# Designing a Minibinder for a DUF4325 Domain Protein

Target, a DUF4325 domain-containing protein from Sphingobacteriaceae (possibly one domain of it): MQEQTIIKVNLSDGDKLSLYKELVQNLDKITALLVGYHFKSRGRVINVSVIESSVEFIKPLMATFMVQYTIGQFNACADVDFTEAATMEMLVDINLEKAEAVITGEYIPEREPDEF

Starting binder, 93 residues: HLNNFQLYQKYSGIFNSILDFMQDFMENRETMSVEEGRRIFLKLVGKYNPKAAERFFDKFIEIYEEEENGKIEFHQFMDRSIEPIYEFFRALQ

Computed backbone of the complex, before any changes:
Amino acid sequence: MQEQTIIKVNLSDGDKLSLYKELVQNLDKITALLVGYHFKSRGRVINVSVIESSVEFIKPLMATFMVQYTIGQFNACADVDFTEAATMEMLVDINLEKAEAVITGEYIPEREPDEF
Amino acid sequence: HLNNFQLYQKYSGIFNSILDFMQDFMENRETMSVEEGRRIFLKLVGKYNPKAAERFFDKFIEIYEEEENGKIEFHQFMDRSIEPIYEFFRALQ
Repeated sequence: MQEQTIIKVNLSDGDKLSLYKELVQNLDKITALLVGYHFKSRGRVINVSVIESSVEFIKPLMATFMVQYTIGQFNACADVDFTEAATMEMLVDINLEKAEAVITGEYIPEREPDEF
Repeated sequence: HLNNFQLYQKYSGIFNSILDFMQDFMENRETMSVEEGRRIFLKLVGKYNPKAAERFFDKFIEIYEEEENGKIEFHQFMDRSIEPIYEFFRALQ
């Protein structure tokens, strides 16, 4: 599976610092993207951040970056049973005309469907 | 006033409780009516703002019924369901 979200960005060109700041301003959307990846497994996402040094343009309007976060598992007897450090590489595809960017998470190969 | 991410950080425990409720309701949908799900949700978060809790639940059900009926896919359901949670948190300010 692979999840995407659209963010609004105000960029005049493709420098790393400007993109990083736009990503930080959209951490709510990035968090929502990660929540979708871990919902079915009941992994609860906390402490999301963008690794500033990871922001890299691979084309003039296309970049990659790393998010780091924690996956928590919670039960009825305790607030947190288990936590696990996690990272994900994401792709940013910028459309300056629309003042938008499409953020794409990692492709996670789907297992073969069960018999249903 | 806090932005969505700051609200998420401030209310992360409630955020995760809402996700747990959503998943429990969806997993038990064949035996749990919308009315029963509403009562459970209001017991969970209604003390914070009962009107905002009702608005979230109505939005969640609307979006979930679209997914349940095959009108949208699971990733669209997830993408559309998170903003209503932020709206609930903004009502707590």

The binder approached the target with helices 1 and 4. The site offered nonpolar surface around target Leu27, Ala32, Val35, Gly36 and Phe39, with acidic Asp28 toward one end and basic Lys40, Arg42 and Arg44 toward the other.

Every structure, gain, loss and tie described here was computed, not measured. Each variant was made from the current lead, initially the starting binder, and compared with it.

## 1. Glu67 to Tyr and Pro84 to Ala

Neither binder Glu67, in helix 3, nor Pro84, in helix 4, had lasting contact with the target. The variant ranked better and became the current lead. Both new residues stayed off the interface, but binder Phe74 gained contact with target Gly36, and binder Ile82 with target Val35. Removing a proline may have regularized helix 4, although neither substitution was tested alone.

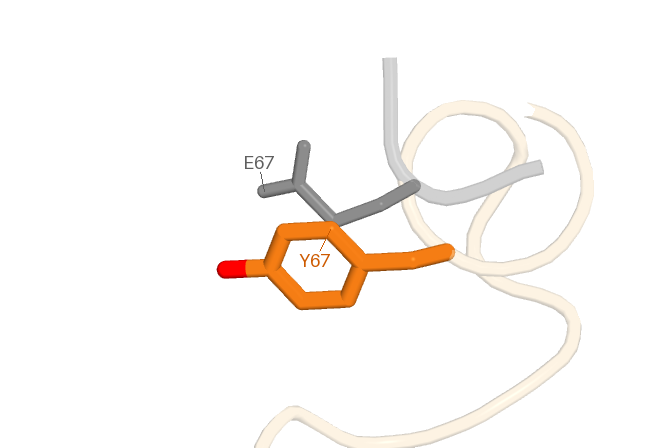
Glu67 to Tyr, with the old side chain gray and the new one orange; target residues, blue in the close-ups, are too distant to appear here. Each close-up shows one of several predicted models, with close polar atoms joined by dashes; the discussion ignores those that don't recur across predictions.

## 2. Leu19 to Asp and Ile82 to Phe

Binder Leu19, in helix 1, lay against target Val35, Phe39 and Arg44, while Ile82, in helix 4, met target Ala32 and Val35. The calculation strongly disfavored the pair. No reliable binding geometry emerged. Burying a charge at position 19 or crowding position 82 could have been responsible.

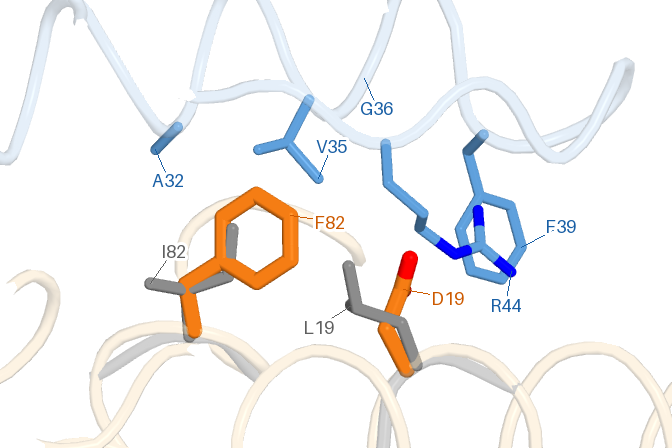
Leu19 to Asp and Ile82 to Phe, overlaid on the earlier pose near target Ala32, Val35, Phe39 and Arg44.

## 3. Asn4 to Asp and Asp20 to Arg

In binder helix 1, Asn4 hydrogen-bonded to target Asp28, and Asp20 formed a salt bridge with target Arg44. This variant scored far below the current lead and could not be placed with confidence. Each substitution set a like charge opposite a former partner, making repulsion a plausible cause.

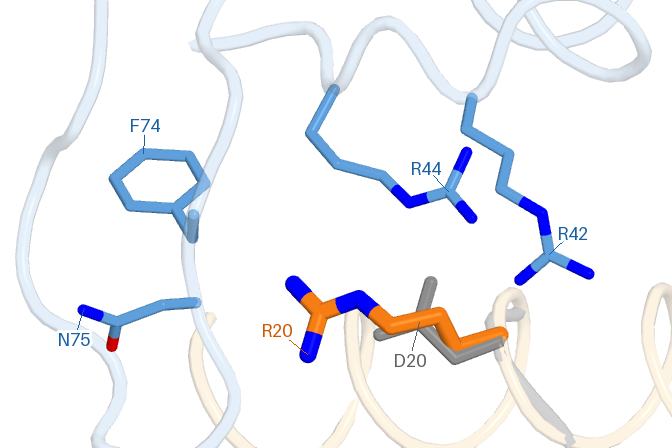
Asp20 to Arg, overlaid on the earlier pose near target Arg42 and Arg44.

## 4. Phe15 to Met and Met78 to Gln

Binder Phe15, in helix 1, touched target Val35, and Met78, in helix 4, covered target Gly36 and Phe39. The substitutions were predicted to diminish binding greatly. The arrangement of the complex was uncertain, but losing a ring and adding a polar amide probably suited this nonpolar patch poorly.

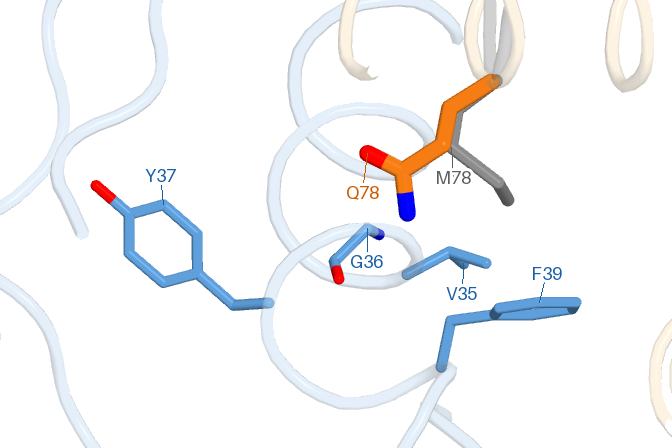
Met78 to Gln, overlaid on the earlier pose near target Val35, Gly36 and Phe39.

## 5. Leu19 to Trp and His75 to Tyr

Binder Leu19 sat among target Val35, Phe39 and Arg44, whereas His75, in helix 4, only grazed target Glu3 and Gln4. The variant ranked far worse, with no dependable placement. Tryptophan may have been too large for the space, though a contribution from Tyr75 could not be excluded.

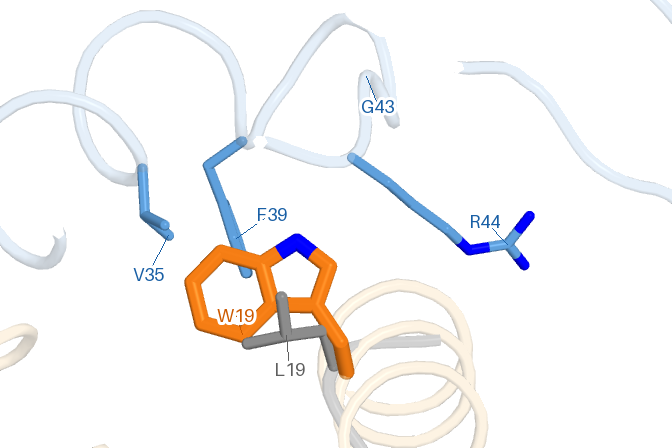
Leu19 to Trp beside target Val35, Phe39 and Arg44.

## 6. Phe5 to Ala and Phe74 to Tyr

Binder Phe5, in helix 1, rested on target Leu27 and Val48, and Phe74, in helix 4, on target Gly36 and Phe39. This pair was disfavored by the calculation. Tyr74 hydrogen-bonded to the target Gly36 backbone and traded Phe39 for Lys40. Ala5 scarcely reached the target, and binder Phe15 lost target Val35. The lost nonpolar contact probably outweighed the new bond.

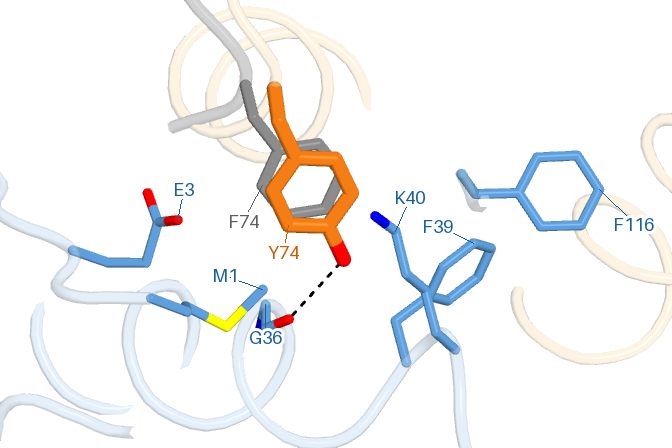
Phe74 to Tyr beside target Gly36, Phe39 and Lys40.

## 7. Leu19 to Phe and His75 to Asp

Binder Leu19 contacted target Val35, Phe39 and Arg44, while His75 brushed target Glu3 and Gln4. The result scored far below the current lead, and its position on the target was unresolved. As with tryptophan, an aromatic ring may have fitted position 19 badly; Asp75 could also have repelled target Glu3.

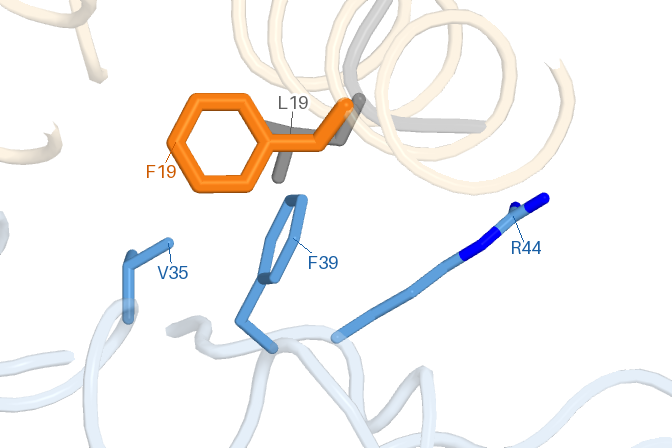
Leu19 to Phe beside target Val35, Phe39 and Arg44.

## 8. Gln23 to Asp and Asn49 to His

Binder Gln23, in helix 1, hydrogen-bonded to target Arg44 and the backbone of Phe39 and Lys40. Asn49 lay in a binder loop off the interface. The changes were predicted to diminish binding. Asp23 formed a salt bridge with target Arg42, but the glutamine's hydrogen bonds disappeared, as did binder Glu27's bridge to that arginine. The shorter side chain also lost contact with target Lys40, suggesting poorer coverage of the site.

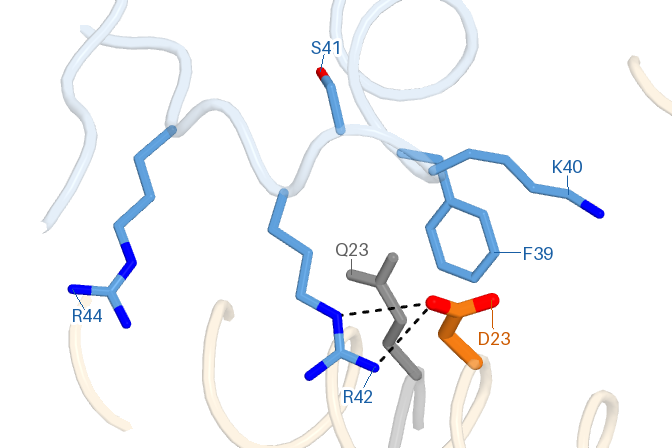
Gln23 to Asp beside target Phe39, Lys40, Arg42 and Arg44.

## 9. Asp79 to Gln and Ser81 to Ala

In binder helix 4, Asp79 hydrogen-bonded to target Thr5, and Ser81 had no regular target partner. The variant ranked about level with the current lead and was not retained. Gln79 kept the hydrogen bond, suggesting that this contact did not require a charge.

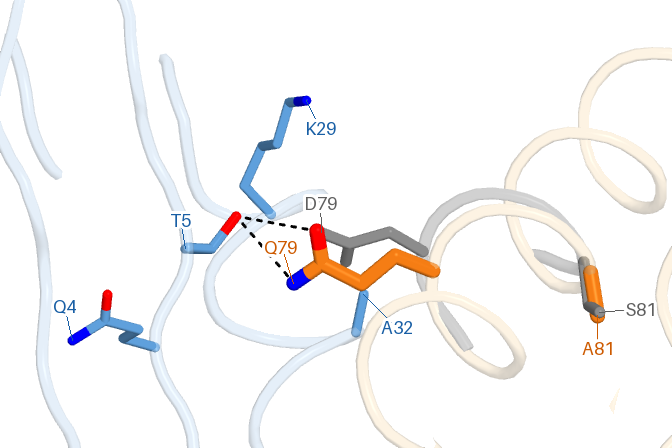
Asp79 to Gln and Ser81 to Ala, with target Gln4, Thr5, Lys29 and Ala32.

## 10. Leu19 to Ile, Glu27 to Gln and Asp79 to His

Binder Leu19 touched target Val35, Phe39 and Arg44; Glu27, also in helix 1, paired with target Arg42; and Asp79 bonded to target Thr5. The combination ranked worse. Ile19 retained only Phe39, Gln27 replaced the salt bridge with a hydrogen bond, and His79 made only glancing contacts. Binder Gln23 also lost hydrogen bonds. Several losses, including a poorer fit of β-branched isoleucine, probably added up.

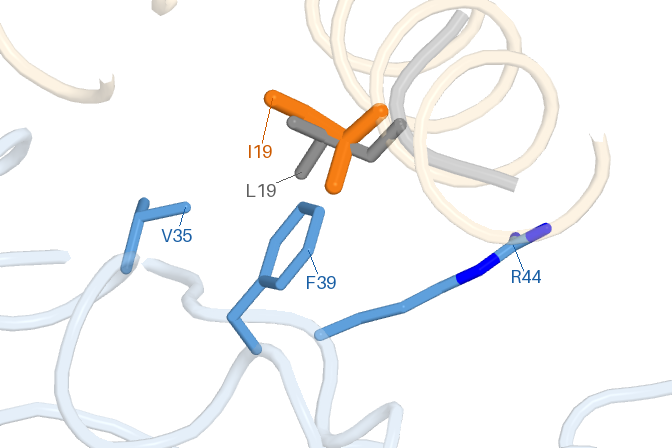
Leu19 to Ile beside target Val35, Phe39 and Arg44.

## 11. Asn4 to Glu and Asn16 to Leu

Along binder helix 1, Asn4 hydrogen-bonded to target Asp28, and Asn16 leaned on target Arg44. The calculation heavily disfavored this variant and gave no trustworthy orientation. An acid facing Asp28 was again a possible cause, but its effect could not be separated from that of Leu16.

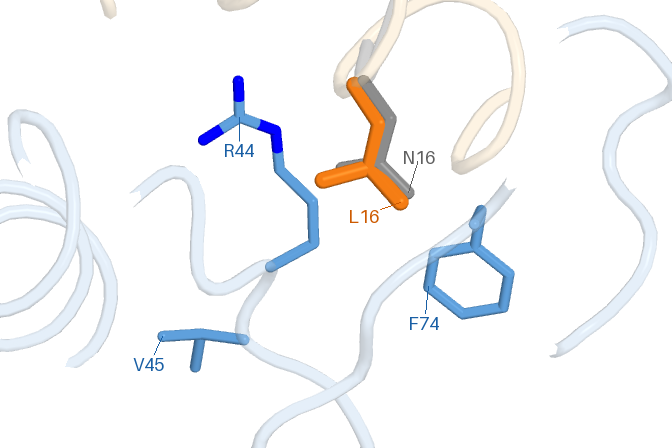
Asn16 to Leu, overlaid on the earlier pose near target Arg44 and Val45.

## 12. Phe5 to Leu and Phe15 to Tyr

Binder Phe5 contacted target Leu27 and Val48, and Phe15 met target Val35. Predicted binding was essentially unchanged, so the current lead stayed. Both new side chains touched the target only lightly, binder Tyr8 lost target Thr31, and binder Gln23 lost some hydrogen bonding. The contacts did not explain why these losses were tolerated.

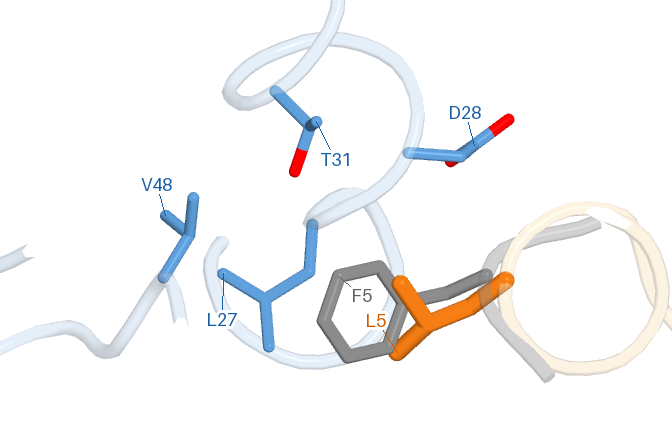
Phe5 to Leu beside target Leu27, Asp28, Thr31 and Val48.

## 13. Tyr8 to Phe and Asn69 to Arg

Binder Tyr8, in helix 1, lay on target Thr31 and hydrogen-bonded to the Val45 backbone. Asn69, in binder helix 3, was outside the interface. The substitutions were predicted to boost binding, and both were carried forward. Phe8 kept the Thr31 contact without the hydrogen bond, while Arg69 found no target partner. The hydroxyl may not have repaid the cost of shedding water, or Arg69 may have acted indirectly.

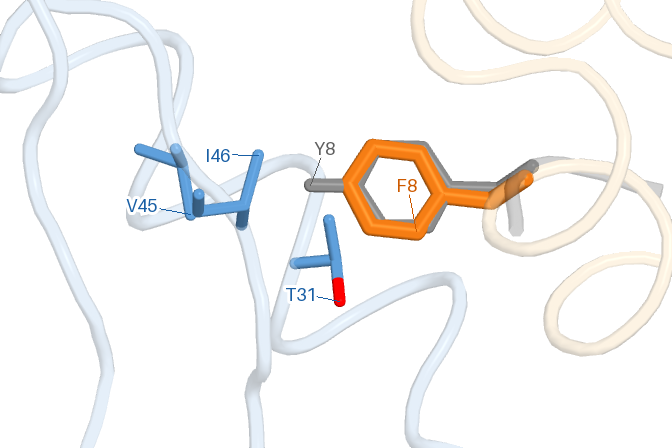
Tyr8 to Phe beside target Thr31, Val45 and Ile46.

## 14. Lys43 to Glu, Ile82 to Val and Phe89 to Leu

Binder Ile82 touched target Ala32 and Val35. Neither Lys43, in binder helix 2, nor Phe89, in helix 4, made persistent target contact. The variant scored above the current lead and replaced it. Val82 kept only Ala32, but binder Phe8 reached target Ile46, and binder Tyr86 gained a hydrogen bond to the target Asp28 backbone. A smaller residue at 82 may have let the helices settle, though the gain belonged to the three substitutions jointly.

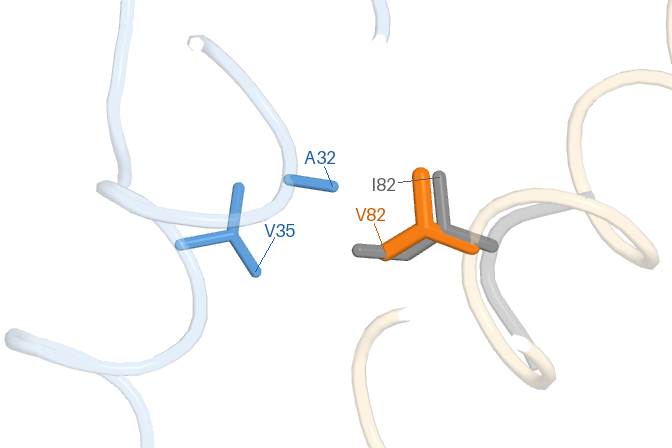
Ile82 to Val beside target Ala32 and Val35.

## 15. Asn4 to Lys, Leu19 to Met and Gln23 to Val

Binder Asn4 hydrogen-bonded to target Asp28, Leu19 met target Val35, Phe39 and Arg44, and Gln23 bonded to the target backbone at Phe39 and Lys40. This set ranked far worse. Lys4 touched Asp28 without forming a salt bridge, Met19 lost Arg44, and Val23 could not supply the backbone bonds. Losing polar contacts at both ends of the site was a likely contributor.

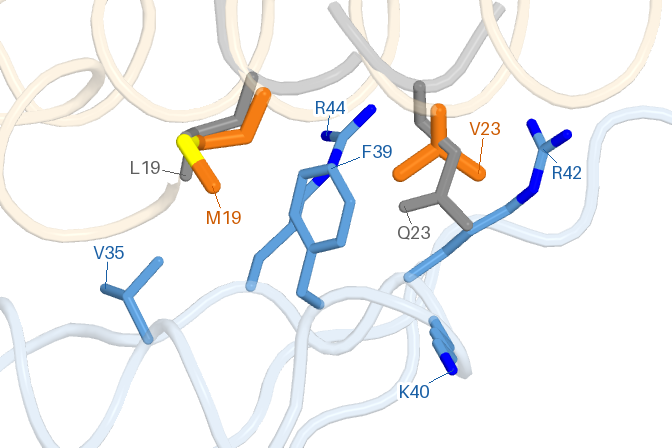
Leu19 to Met and Gln23 to Val, with target Val35, Phe39, Lys40, Arg42 and Arg44.

## 16. Phe5 to Glu, Phe8 to Gln and Met26 to Val

In binder helix 1, Phe5 covered target Leu27 and Val48, Phe8 covered target Thr31, Val45 and Ile46, and Met26 reached target Phe39. The calculation disfavored the variant. Glu5 kept only Leu27, Gln8 made faint contact, and Val26 fell short of the target. New contacts with target Glu3 and Gln4 apparently did not offset the reduced nonpolar coverage.

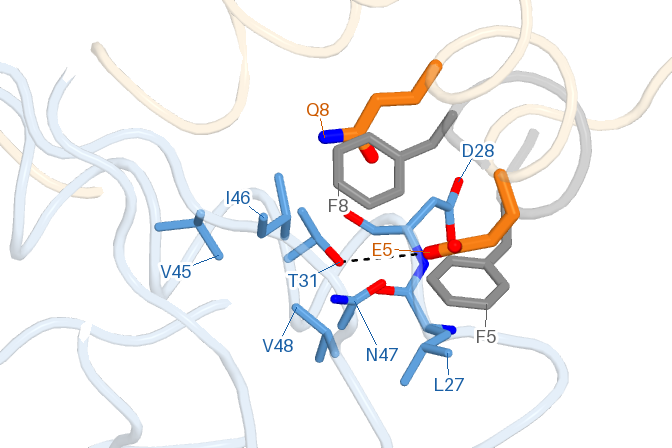
Phe5 to Glu and Phe8 to Gln, with target Leu27, Thr31, Val45, Ile46 and Val48.

## 17. Phe8 to Gln and Gln23 to Tyr

Binder Phe8 rested on target Thr31, Val45 and Ile46, while Gln23 engaged target Phe39, Lys40 and Arg42. The variant scored about the same as the current lead and was not adopted. Gln8 hydrogen-bonded to the Val45 backbone, and Tyr23 kept the same neighbors without the backbone bonds. The new bond and the broad ring may have compensated for the losses, which included binder Glu27's salt bridge.

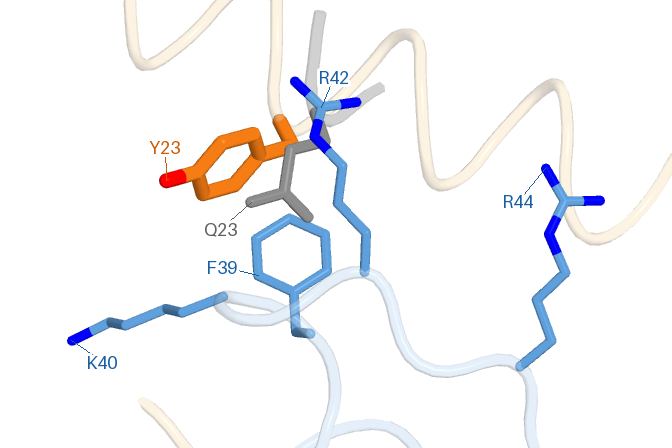
Gln23 to Tyr beside target Phe39, Lys40, Arg42 and Arg44.

## 18. Phe5 to Leu and Asp20 to His

Binder Phe5 touched target Leu27 and Val48, and Asp20 formed the salt bridge to target Arg44. The pair was predicted to diminish binding sharply. Leu5 kept Leu27, but His20 lost the bridge, and binder Phe8, Phe15 and Leu19 each lost contact area. Because Leu5 had been tolerated in variant 12, albeit in a different background, removal of Asp20 was the likelier cause.

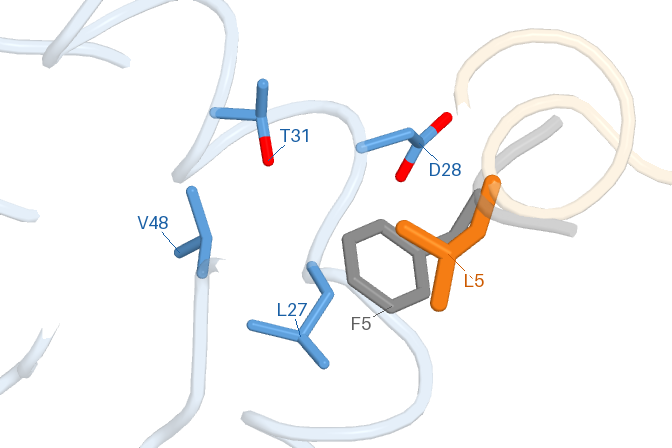
Phe5 to Leu, with target Leu27, Asp28, Thr31 and Val48.

## 19. Phe15 to Asn, Gln23 to Arg and Tyr86 to Ser

Binder Phe15 met target Val35, Gln23 engaged target Phe39, Lys40 and Arg42, and Tyr86, in helix 4, bonded to the target Asp28 backbone. The variant scored below the current lead. Asn15 and Ser86 no longer held the target, and Arg23 kept a bond to Phe39 but brought positive charge near Arg42. Both lost aromatic contacts and repulsion may have contributed.

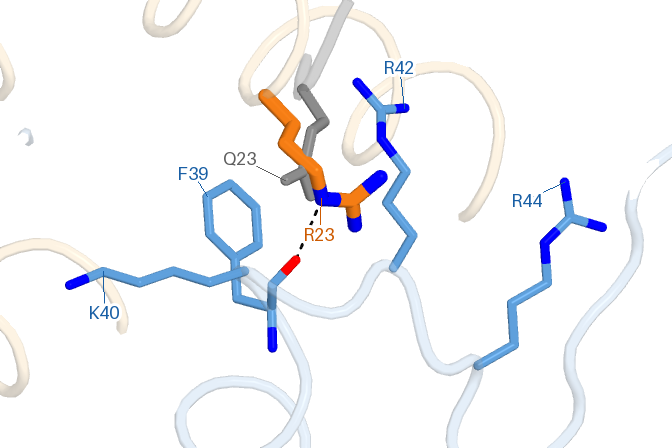
Gln23 to Arg beside target Phe39, Lys40, Arg42 and Arg44.

## The final design and what the target favors

Variant 14 was the best design overall, ranking far better than the start, with a confidently predicted interface. It carried Tyr8 to Phe, Lys43 to Glu, Glu67 to Tyr, Asn69 to Arg, Ile82 to Val, Pro84 to Ala and Phe89 to Leu.

Final sequence: HLNNFQLFQKYSGIFNSILDFMQDFMENRETMSVEEGRRIFLELVGKYNPKAAERFFDKFIEIYEEYERGKIEFHQFMDRSVEAIYEFLRALQ

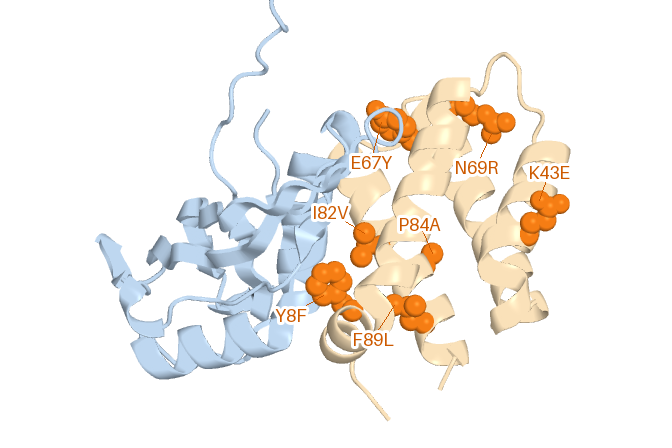
The final complex, with the target pale blue, the binder pale orange and side chains that differ from the start as orange spheres.

Because substitutions always came in groups, preferences at single positions remained inferences. The predictions favored a nonpolar center in which binder Phe15, Leu19, Met22, Met26, Phe74 and Met78 covered target Val35, Gly36 and Phe39. Every variant that replaced Leu19 ranked worse, whether the new residue was charged, aromatic or similar in size. The best design also had phenylalanines at binder positions 5 and 8, a compact valine at 82 and no proline at 84.

Around that center, the predictions favored binder Asn4 and Tyr86 against target Asp28, and acidic residues facing the target's arginines, especially binder Asp20 opposite Arg44. Binder position 23 suited an uncharged side chain, glutamine or tyrosine, long enough to span target Phe39, Lys40 and Arg42. The calculation generally disfavored variants that introduced like charges opposite target Asp28, Arg42 or Arg44, added bulk at binder positions 19 or 82, or put small or polar residues in place of the central nonpolar ones.